# Nanobody variants against a 3-keto-disaccharide hydrolase domain-containing protein

Target, from Alphaproteobacteria: MRGDESGVASSQEPPRSGNAQTRRGVIGAAALSIASLRSPAALAAPQDVVGTRLETRAIRAIGVETARTDYQGRAALRATALESAPELDRLVVLDTPDFGDGVIEAWISGAPSATASATARGFVGVAFRVHDEAKLEAIYVRPTNGRAEDQLRRNHAVQYISHPDHPWERLRAETPAKYETYVDLEPGRWTHVRIVVAGAKALLHVDGAVQPTLIVGDLKHGANAKGAVALWIGPGTLAHFSDVRVTLGAS

Starting nanobody, numbered sequentially along the chain: EVQLVESGGGLVQPGGSLRLSCAASGRTPLIFAEAWFRQAPGQEREFVAGINLSDGSTLYADSVRGRFTNSRDNSKNTLYLQMNSLRAEDTAVYYCAAARRGTLRELEQVNYLDYWGQGTLVTVSS

Predicted starting complex, target first:
Amino acid sequence: MRGDESGVASSQEPPRSGNAQTRRGVIGAAALSIASLRSPAALAAPQDVVGTRLETRAIRAIGVETARTDYQGRAALRATALESAPELDRLVVLDTPDFGDGVIEAWISGAPSATASATARGFVGVAFRVHDEAKLEAIYVRPTNGRAEDQLRRNHAVQYISHPDHPWERLRAETPAKYETYVDLEPGRWTHVRIVVAGAKALLHVDGAVQPTLIVGDLKHGANAKGAVALWIGPGTLAHFSDVRVTLGAS
Amino acid sequence: EVQLVESGGGLVQPGGSLRLSCAASGRTPLIFAEAWFRQAPGQEREFVAGINLSDGSTLYADSVRGRFTNSRDNSKNTLYLQMNSLRAEDTAVYYCAAARRGTLRELEQVNYLDYWGQGTLVTVSS
Repeated sequence: MRGDESGVASSQEPPRSGNAQTRRGVIGAAALSIASLRSPAALAAPQDVVGTRLETRAIRAIGVETARTDYQGRAALRATALESAPELDRLVVLDTPDFGDGVIEAWISGAPSATASATARGFVGVAFRVHDEAKLEAIYVRPTNGRAEDQLRRNHAVQYISHPDHPWERLRAETPAKYETYVDLEPGRWTHVRIVVAGAKALLHVDGAVQPTLIVGDLKHGANAKGAVALWIGPGTLAHFSDVRVTLGAS
Repeated sequence: EVQLVESGGGLVQPGGSLRLSCAASGRTPLIFAEAWFRQAPGQEREFVAGINLSDGSTLYADSVRGRFTNSRDNSKNTLYLQMNSLRAEDTAVYYCAAARRGTLRELEQVNYLDYWGQGTLVTVSS
């Protein structure tokens, strides 16, 4: 059963005329009332909510091994980075409608895998507007940086990237601090992320914070890009994902 | 844009074997299913075999079940059709096709496929 409890309170439609100016007996239905009304119910909630139940949804795994498991009290998809060619983004692509504008929410967890190099940081996140040529936007976290004693490492806990042309190295070199920030994190623990995407702008909210943790005002593939939603896994990472929700905006 | 290129067609005697390949250009993270179709002269394209890239499951048309094997090498992004015990009625142009979405049952429908190759000719003749 599709639970649209968010939509439940908004069981909507249509009512009275927005215009109280006249009751010219024409209220017999339709033309006047409907033409002049902009029902609040029609504007109250997104039209397309795509719940992604990872235990049943088709996925396309790229560069990772996946397993369904129970992790720290949640039904989860585990994704373990494979030792593959370094040119590939590691993804779990979700079989969802094309995403342009909307909201992506997920519980994510990342830690360096048992065989990871000393430089692994447990990178884990979300990619969106993923295209056939593996072009994508992504926001991810580096859990080992969240409580690092070194302040620069702490400031690099969150990262936006746009592949292939804007990897983190380029963004940091050209515009230090602009596409990265601090947030408290611990390796292997659940973190809730909410990414609001509208046009060329993306806002990241972590663990329910009202204020965005990261603001990207200039998504590098532009305002009109559309594509898949994917779970993003860094090199040397053991990742878990749970309760992924994708809400489509006006497309 | 995704391009699919078939190869491996040719002339073969009845009872013989051929292996067809379908290489996809570039990366295809959005392809969730692939299929082989064939078209004999004067006929509509007909489904031959499909594979789901999420779980590896396969589906075969009744006319080829037991003789054809659909498989995939994910590292090469290449789909294969191993055709054994070939018969004259297997003569056709064979097409590789791909879908961004859909179940295996939906792959039997031509209009469900989003991308098509140009085809490779298989002739089974004495």

Every structure and binding outcome here is computed rather than measured.

## Leucine in place of Ile31, isoleucine in place of Leu53

Both binder positions meet target Arg60: Ile31 in CDR1 through a backbone hydrogen bond, Leu53 in CDR2 through packing. The variant is predicted to bind more weakly than the starting design, which remains the running best. No reliable pose emerges, and neither mutation can be singled out.

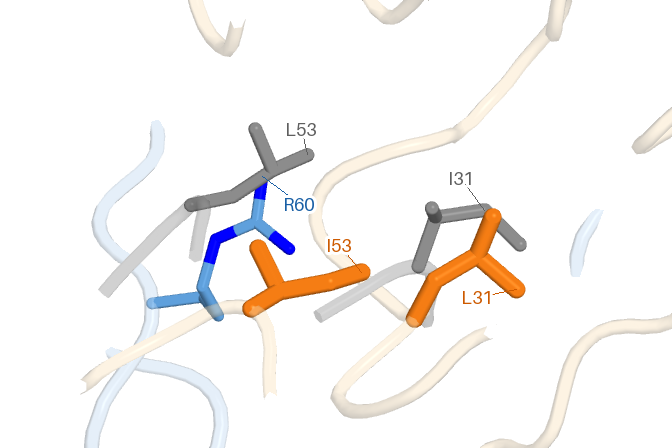
Leucine at 31 and isoleucine at 53 near Arg60, with old side chains gray, new ones orange and target residues blue. Throughout, dashed lines are the polar contacts of just the one model drawn; some don't hold up in repeat predictions, and the text doesn't count them.

## Asparagine in place of Leu30, leucine in place of Phe32

In CDR1, Leu30 rests against target Val130, His131 and Asp132, while Phe32 covers target Ala58, Ile59, Arg60, Val93, Leu94 and Asp95. The pair is predicted to be strongly deleterious and is dropped. The model cannot place this binder with confidence, perhaps because both mutations reduce the loop's nonpolar surface.

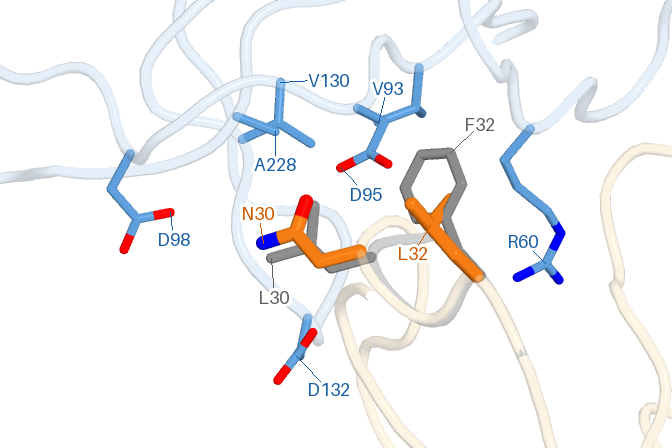
Asparagine at 30 and leucine at 32, overlaid on the earlier pose near target Arg60, Val93 and Val130.

## Isoleucine in place of Pro29, aspartate in place of Thr103

Pro29 in CDR1 touches target Asp132; Thr103 in CDR3 has no lasting partner. This variant is predicted to bind far more tightly and becomes the running best.

The pose shifts, and Ile29 packs on target Ile62, while Asp103 stays unengaged. Binder Arg27 reaches target Asp132, and binder Ser54 and Asp55 meet target Arg57. The binder gives up Val2's contact with target Asp132, Thr28's hydrogen bond to target Arg60 and Phe32's contact with target Ala58. Pairing two hydrophobic isoleucines plausibly helps, though the mutations are not tested separately.

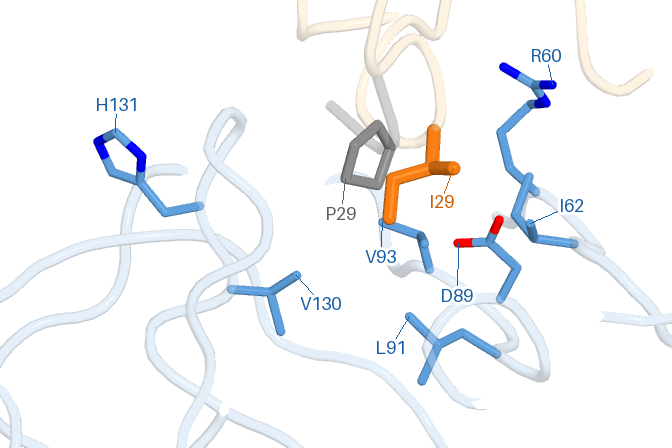
Isoleucine in place of Pro29, near target Arg60, Ile62 and Val93.

## Leucine in place of Ile31, lysine in place of Arg100

The backbone of Ile31 bonds to target Arg60, and Arg100 in CDR3 forms a salt bridge with target Asp98. Together the mutations are predicted to stabilize the complex, and both are carried forward.

Leu31 and Lys100 preserve those interactions in a shifted pose. The binder's Thr28 backbone bonds to target Arg60 again, and its Val2 backbone to target Asp132. Binder Glu1 approaches the like-charged target Glu133, and the contacts with target Arg57 disappear. The recovered hydrogen bonds may explain the gain, which belongs to the pair.

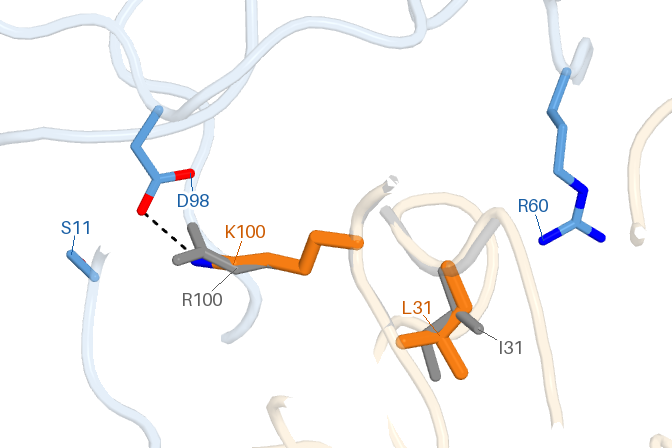
Lysine at 100 and leucine at 31 with target Asp98 and Arg60, the old binder overlaid on the new pose.

## Isoleucine in place of Thr28, valine in place of Leu53

Thr28 in CDR1 hydrogen-bonds through its backbone to target Arg60, against which Leu53 packs. By the model, the variant is much less likely to bind, so the running best stands. Its pose is uncertain. The shorter valine may reach the arginine poorly, or losing threonine may disturb the loop.

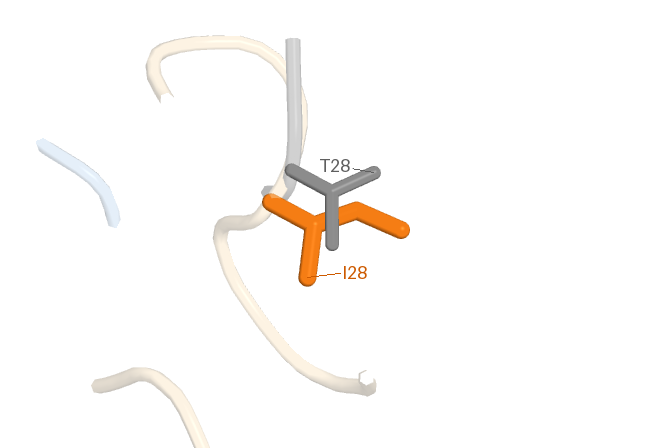
Isoleucine in place of Thr28, overlaid on the earlier pose, with no target residue close enough to draw.

## Glycine in place of Asn111

Asn111 in CDR3 makes no persistent contact with the target. The mutation is predicted to be neutral and is not kept. Glycine finds no partner either, suggesting that this side chain contributes little.

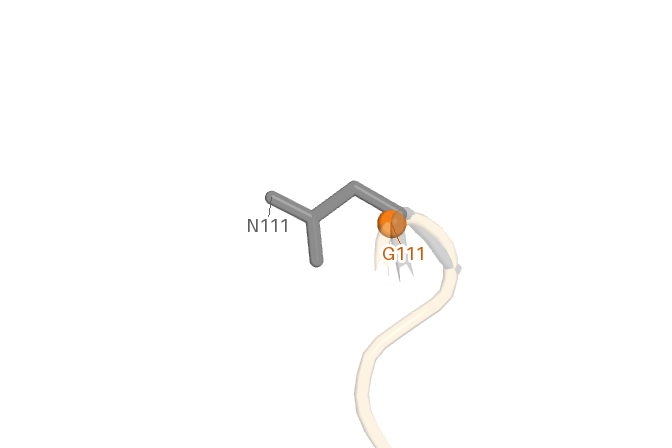
Glycine in place of Asn111, the old binder overlaid on the new pose, with no target residue near enough to show.

## Leucine in place of Lys100

Lys100 holds the salt bridge to target Asp98. Leucine here is predicted to destabilize the complex severely, and lysine stays. No dependable pose results. Because this mutation stands alone, it points to a need for positive charge opposite the aspartate, which arginine and lysine both supply.

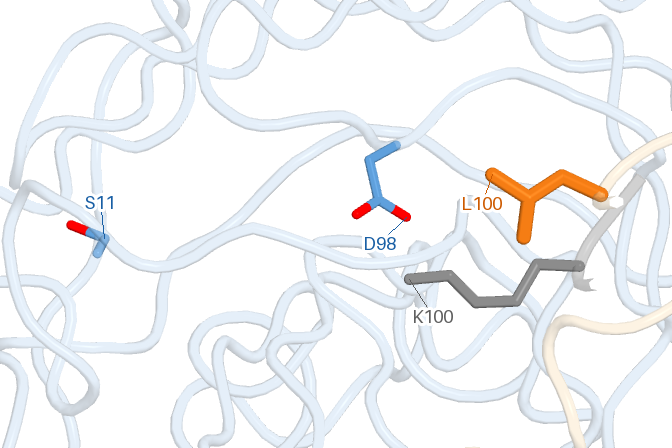
Leucine in place of Lys100, near target Ser11 and Asp98.

## Alanine in place of Thr28, glutamate in place of Gly102

Both residues hydrogen-bond through their backbones, Thr28 to target Arg60 and Gly102 in CDR3 to target Asp95. The variant is predicted to bind far more weakly and is set aside.

Ala28 keeps its bond, but Glu102 packs on target Ala58 instead of bonding to Asp95. As the pose moves, binder Arg27 touches target His131 and binder Ile29 touches target Asp132. Arg27 loses a salt bridge to target Asp89, and binder Val2 loses its hydrogen bond. Glutamate may be repelled by target Asp95, although alanine could share the blame.

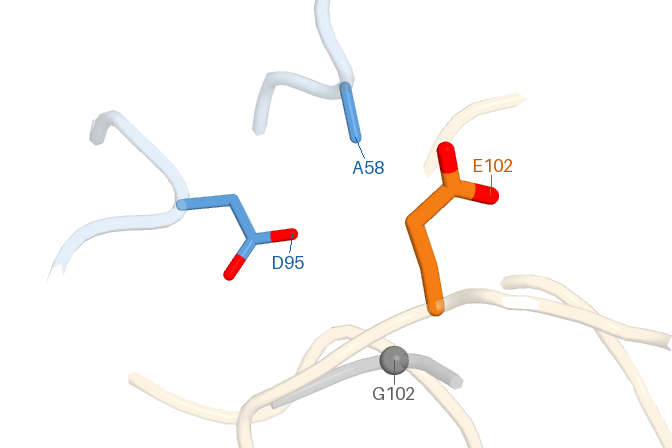
Glutamate in place of Gly102, beside target Ala58 and Asp95.

## Methionine in place of Arg27, tyrosine in place of Leu30

Arg27 in CDR1 pairs with target Asp89 and touches target Asp132 and Ala134. Leu30 lies against target Val93 and Val130 through Asp132. A large loss of binding is predicted, leaving the running best unchanged. The complex is not confidently modelled; methionine removes a charge and tyrosine may crowd its site, so either could be responsible.

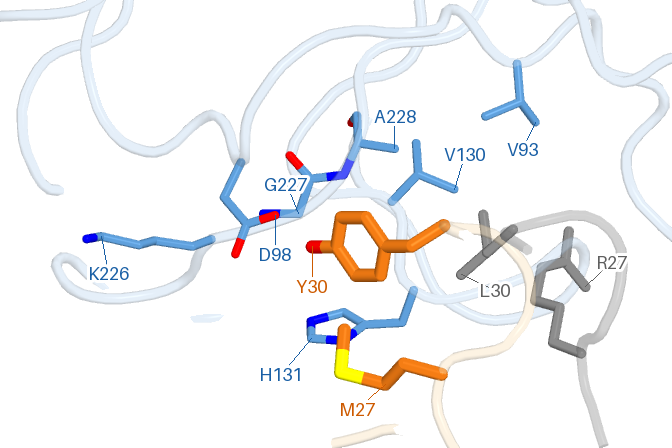
Tyrosine at 30 and methionine at 27, with target residues including Val93, Val130 and His131.

## Aspartate in place of Leu53, tryptophan in place of Tyr115

Leu53 leans on target Arg60, and Tyr115 in CDR3 hydrogen-bonds to target Asp132. These mutations are predicted to be highly deleterious and are discarded. With no trustworthy pose, there is no sign that aspartate pairs with the arginine. Lost leucine packing or the missing tyrosine hydroxyl may account for the result.

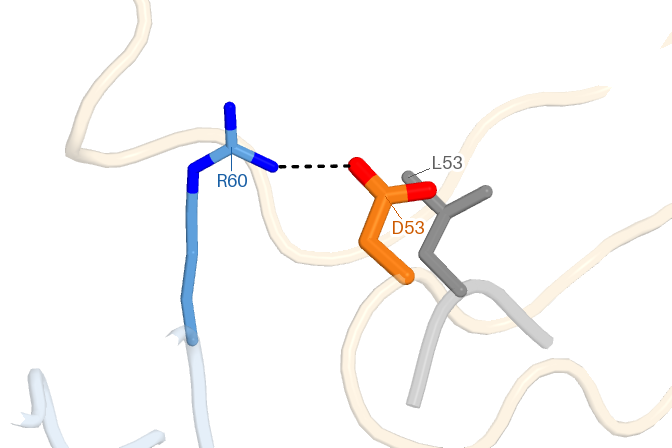
Aspartate in place of Leu53, near target Arg60.

## Phenylalanine in place of both Thr28 and Tyr115

Thr28 bonds to target Arg60 through its backbone, and Tyr115 bonds to target Asp132. The model makes this variant far less likely to bind, and neither mutation is retained. No convincing pose appears. Phenylalanine lacks the hydroxyl that probably anchors position 115, while a ring at 28 may distort CDR1.

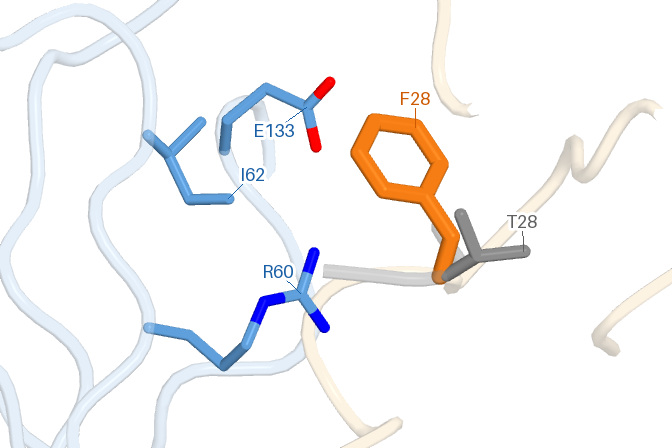
Phenylalanine in place of Thr28, near target Arg60, Ile62 and Glu133.

## Isoleucine in place of Leu30

Leu30 packs against target Val93, Val130, His131 and Asp132. The mutation is predicted to be beneficial, giving a new running best.

In the adjusted pose, Ile30 touches only target Asp132. Binder Arg27 gives up its salt bridge to target Asp89, packs on target Val130 and hydrogen-bonds to the backbones of target His131 and Ala134. The gain therefore seems indirect: isoleucine branches closer to the backbone and may leave room for the arginine to settle.

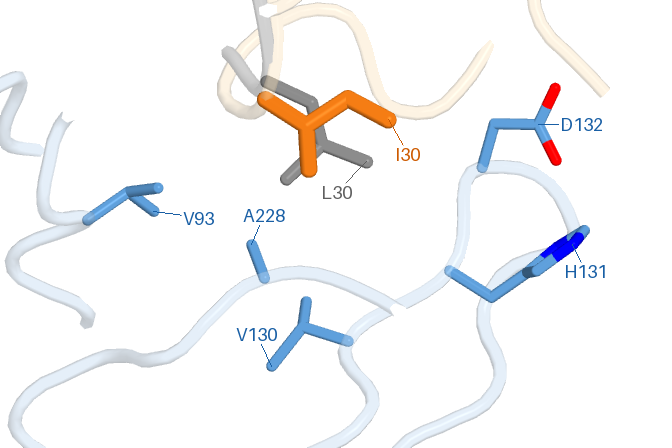
Isoleucine in place of Leu30, near target Val93, Val130, His131 and Asp132.

## Asparagine in place of both Phe32 and Tyr115

Phe32 spans target Ala58 to Arg60 and Val93 to Asp95, while Tyr115 both packs on and bonds to target Asp132. Much weaker binding is predicted, and the running best holds. The binder has no well-defined placement, plausibly because small polar side chains cannot replace the packing of these rings.

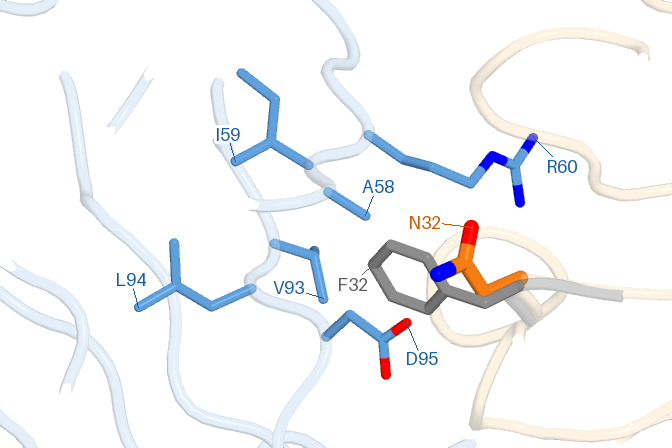
Asparagine in place of Phe32, overlaid on the earlier pose near target Ile59, Arg60 and Val93.

## Serine in place of Ile29, glutamate in place of Phe32

Ile29 now packs on target Arg60, Ala61, Ile62 and Val93, adjoining the patch under Phe32. The pair is predicted to destabilize the complex greatly and is not adopted. The pose cannot be resolved with confidence. Both mutations strip hydrophobic cover from the target's strands, and glutamate may also clash in charge with target Asp95.

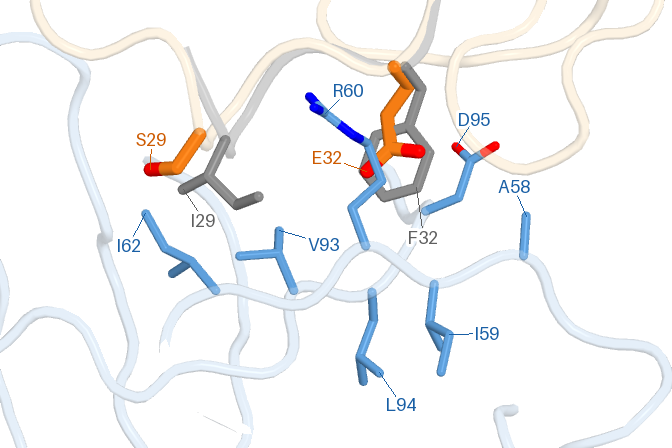
Glutamate at 32 and serine at 29, overlaid on the earlier pose near target Arg60, Ile62, Val93 and Asp95.

## Isoleucine in place of Leu53, asparagine in place of Gln109

Leu53 contacts target Arg60; Gln109 in CDR3 has no stable contact. This variant is predicted to bind more weakly, so both original residues stay. The pose shifts, yet Ile53 still packs on the arginine and Asn109 remains free. The contacts do not explain the loss.

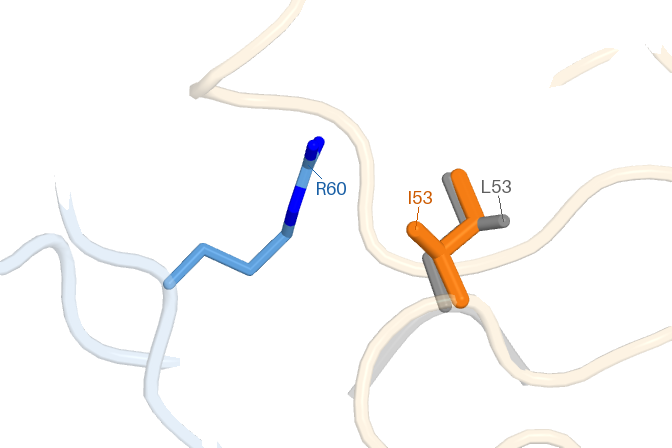
Isoleucine in place of Leu53 beside target Arg60, the old binder overlaid on the new pose.

## Asparagine in place of Phe32

Phe32 covers target Ala58 to Arg60 and Val93 to Asp95. On its own, asparagine is predicted to be strongly deleterious and is rejected. No reliable pose remains, suggesting that the ring's broad packing anchors the interface.

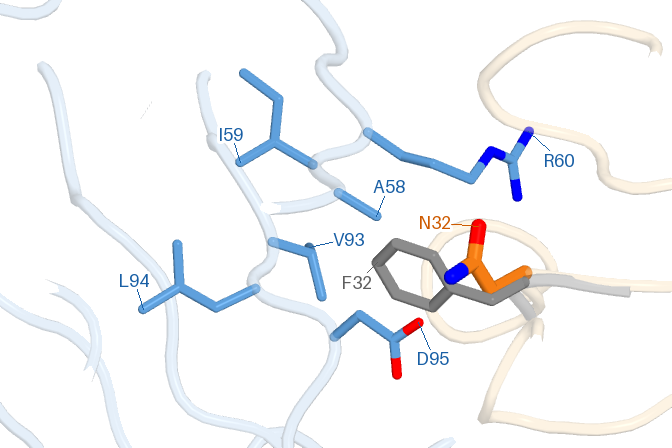
Asparagine in place of Phe32, overlaid on the earlier pose near target Ala58, Ile59, Arg60 and Val93.

## The overall best and what this target favors

The overall best carries Ile29, Ile30, Leu31, Lys100 and Asp103. It has a confidently modelled interface and is predicted to bind far more tightly than the starting design.

Its sequence: EVQLVESGGGLVQPGGSLRLSCAASGRTIILFAEAWFRQAPGQEREFVAGINLSDGSTLYADSVRGRFTNSRDNSKNTLYLQMNSLRAEDTAVYYCAAAKRGDLRELEQVNYLDYWGQGTLVTVSS

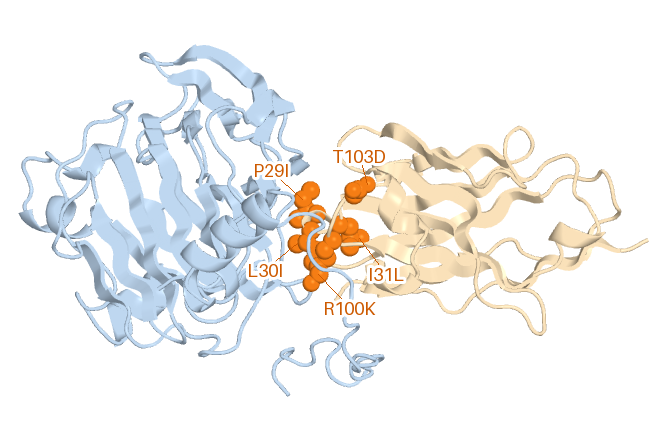
The whole final complex, target pale blue and binder pale orange, with side chains that differ from the start as orange spheres.

The predictions favor a hydrophobic CDR1 over the target strands bearing Ile59, Ile62 and Val93, with phenylalanine at binder position 32 and isoleucine at 29. At binder position 30 they prefer isoleucine to leucine, apparently letting Arg27 bond to the target backbone at His131, Ala134 and Lys135. Target Arg60 is held by the binder's backbone at 28 and 31 and by Leu53.

The target's acidic loops favor positive charges and hydrogen-bond donors from CDR3: Lys100 meets target Asp98, Arg101 and the Gly102 backbone meet target Asp95, and Tyr115 meets target Asp132.

The clearest things to avoid, each tested alone, are asparagine at binder position 32 and leucine at 100. Every variant replacing binder Arg27, Thr28, Leu53, Gly102 or Tyr115 is also predicted to bind more weakly, but each carries a second mutation, so the case for preserving those residues is less certain.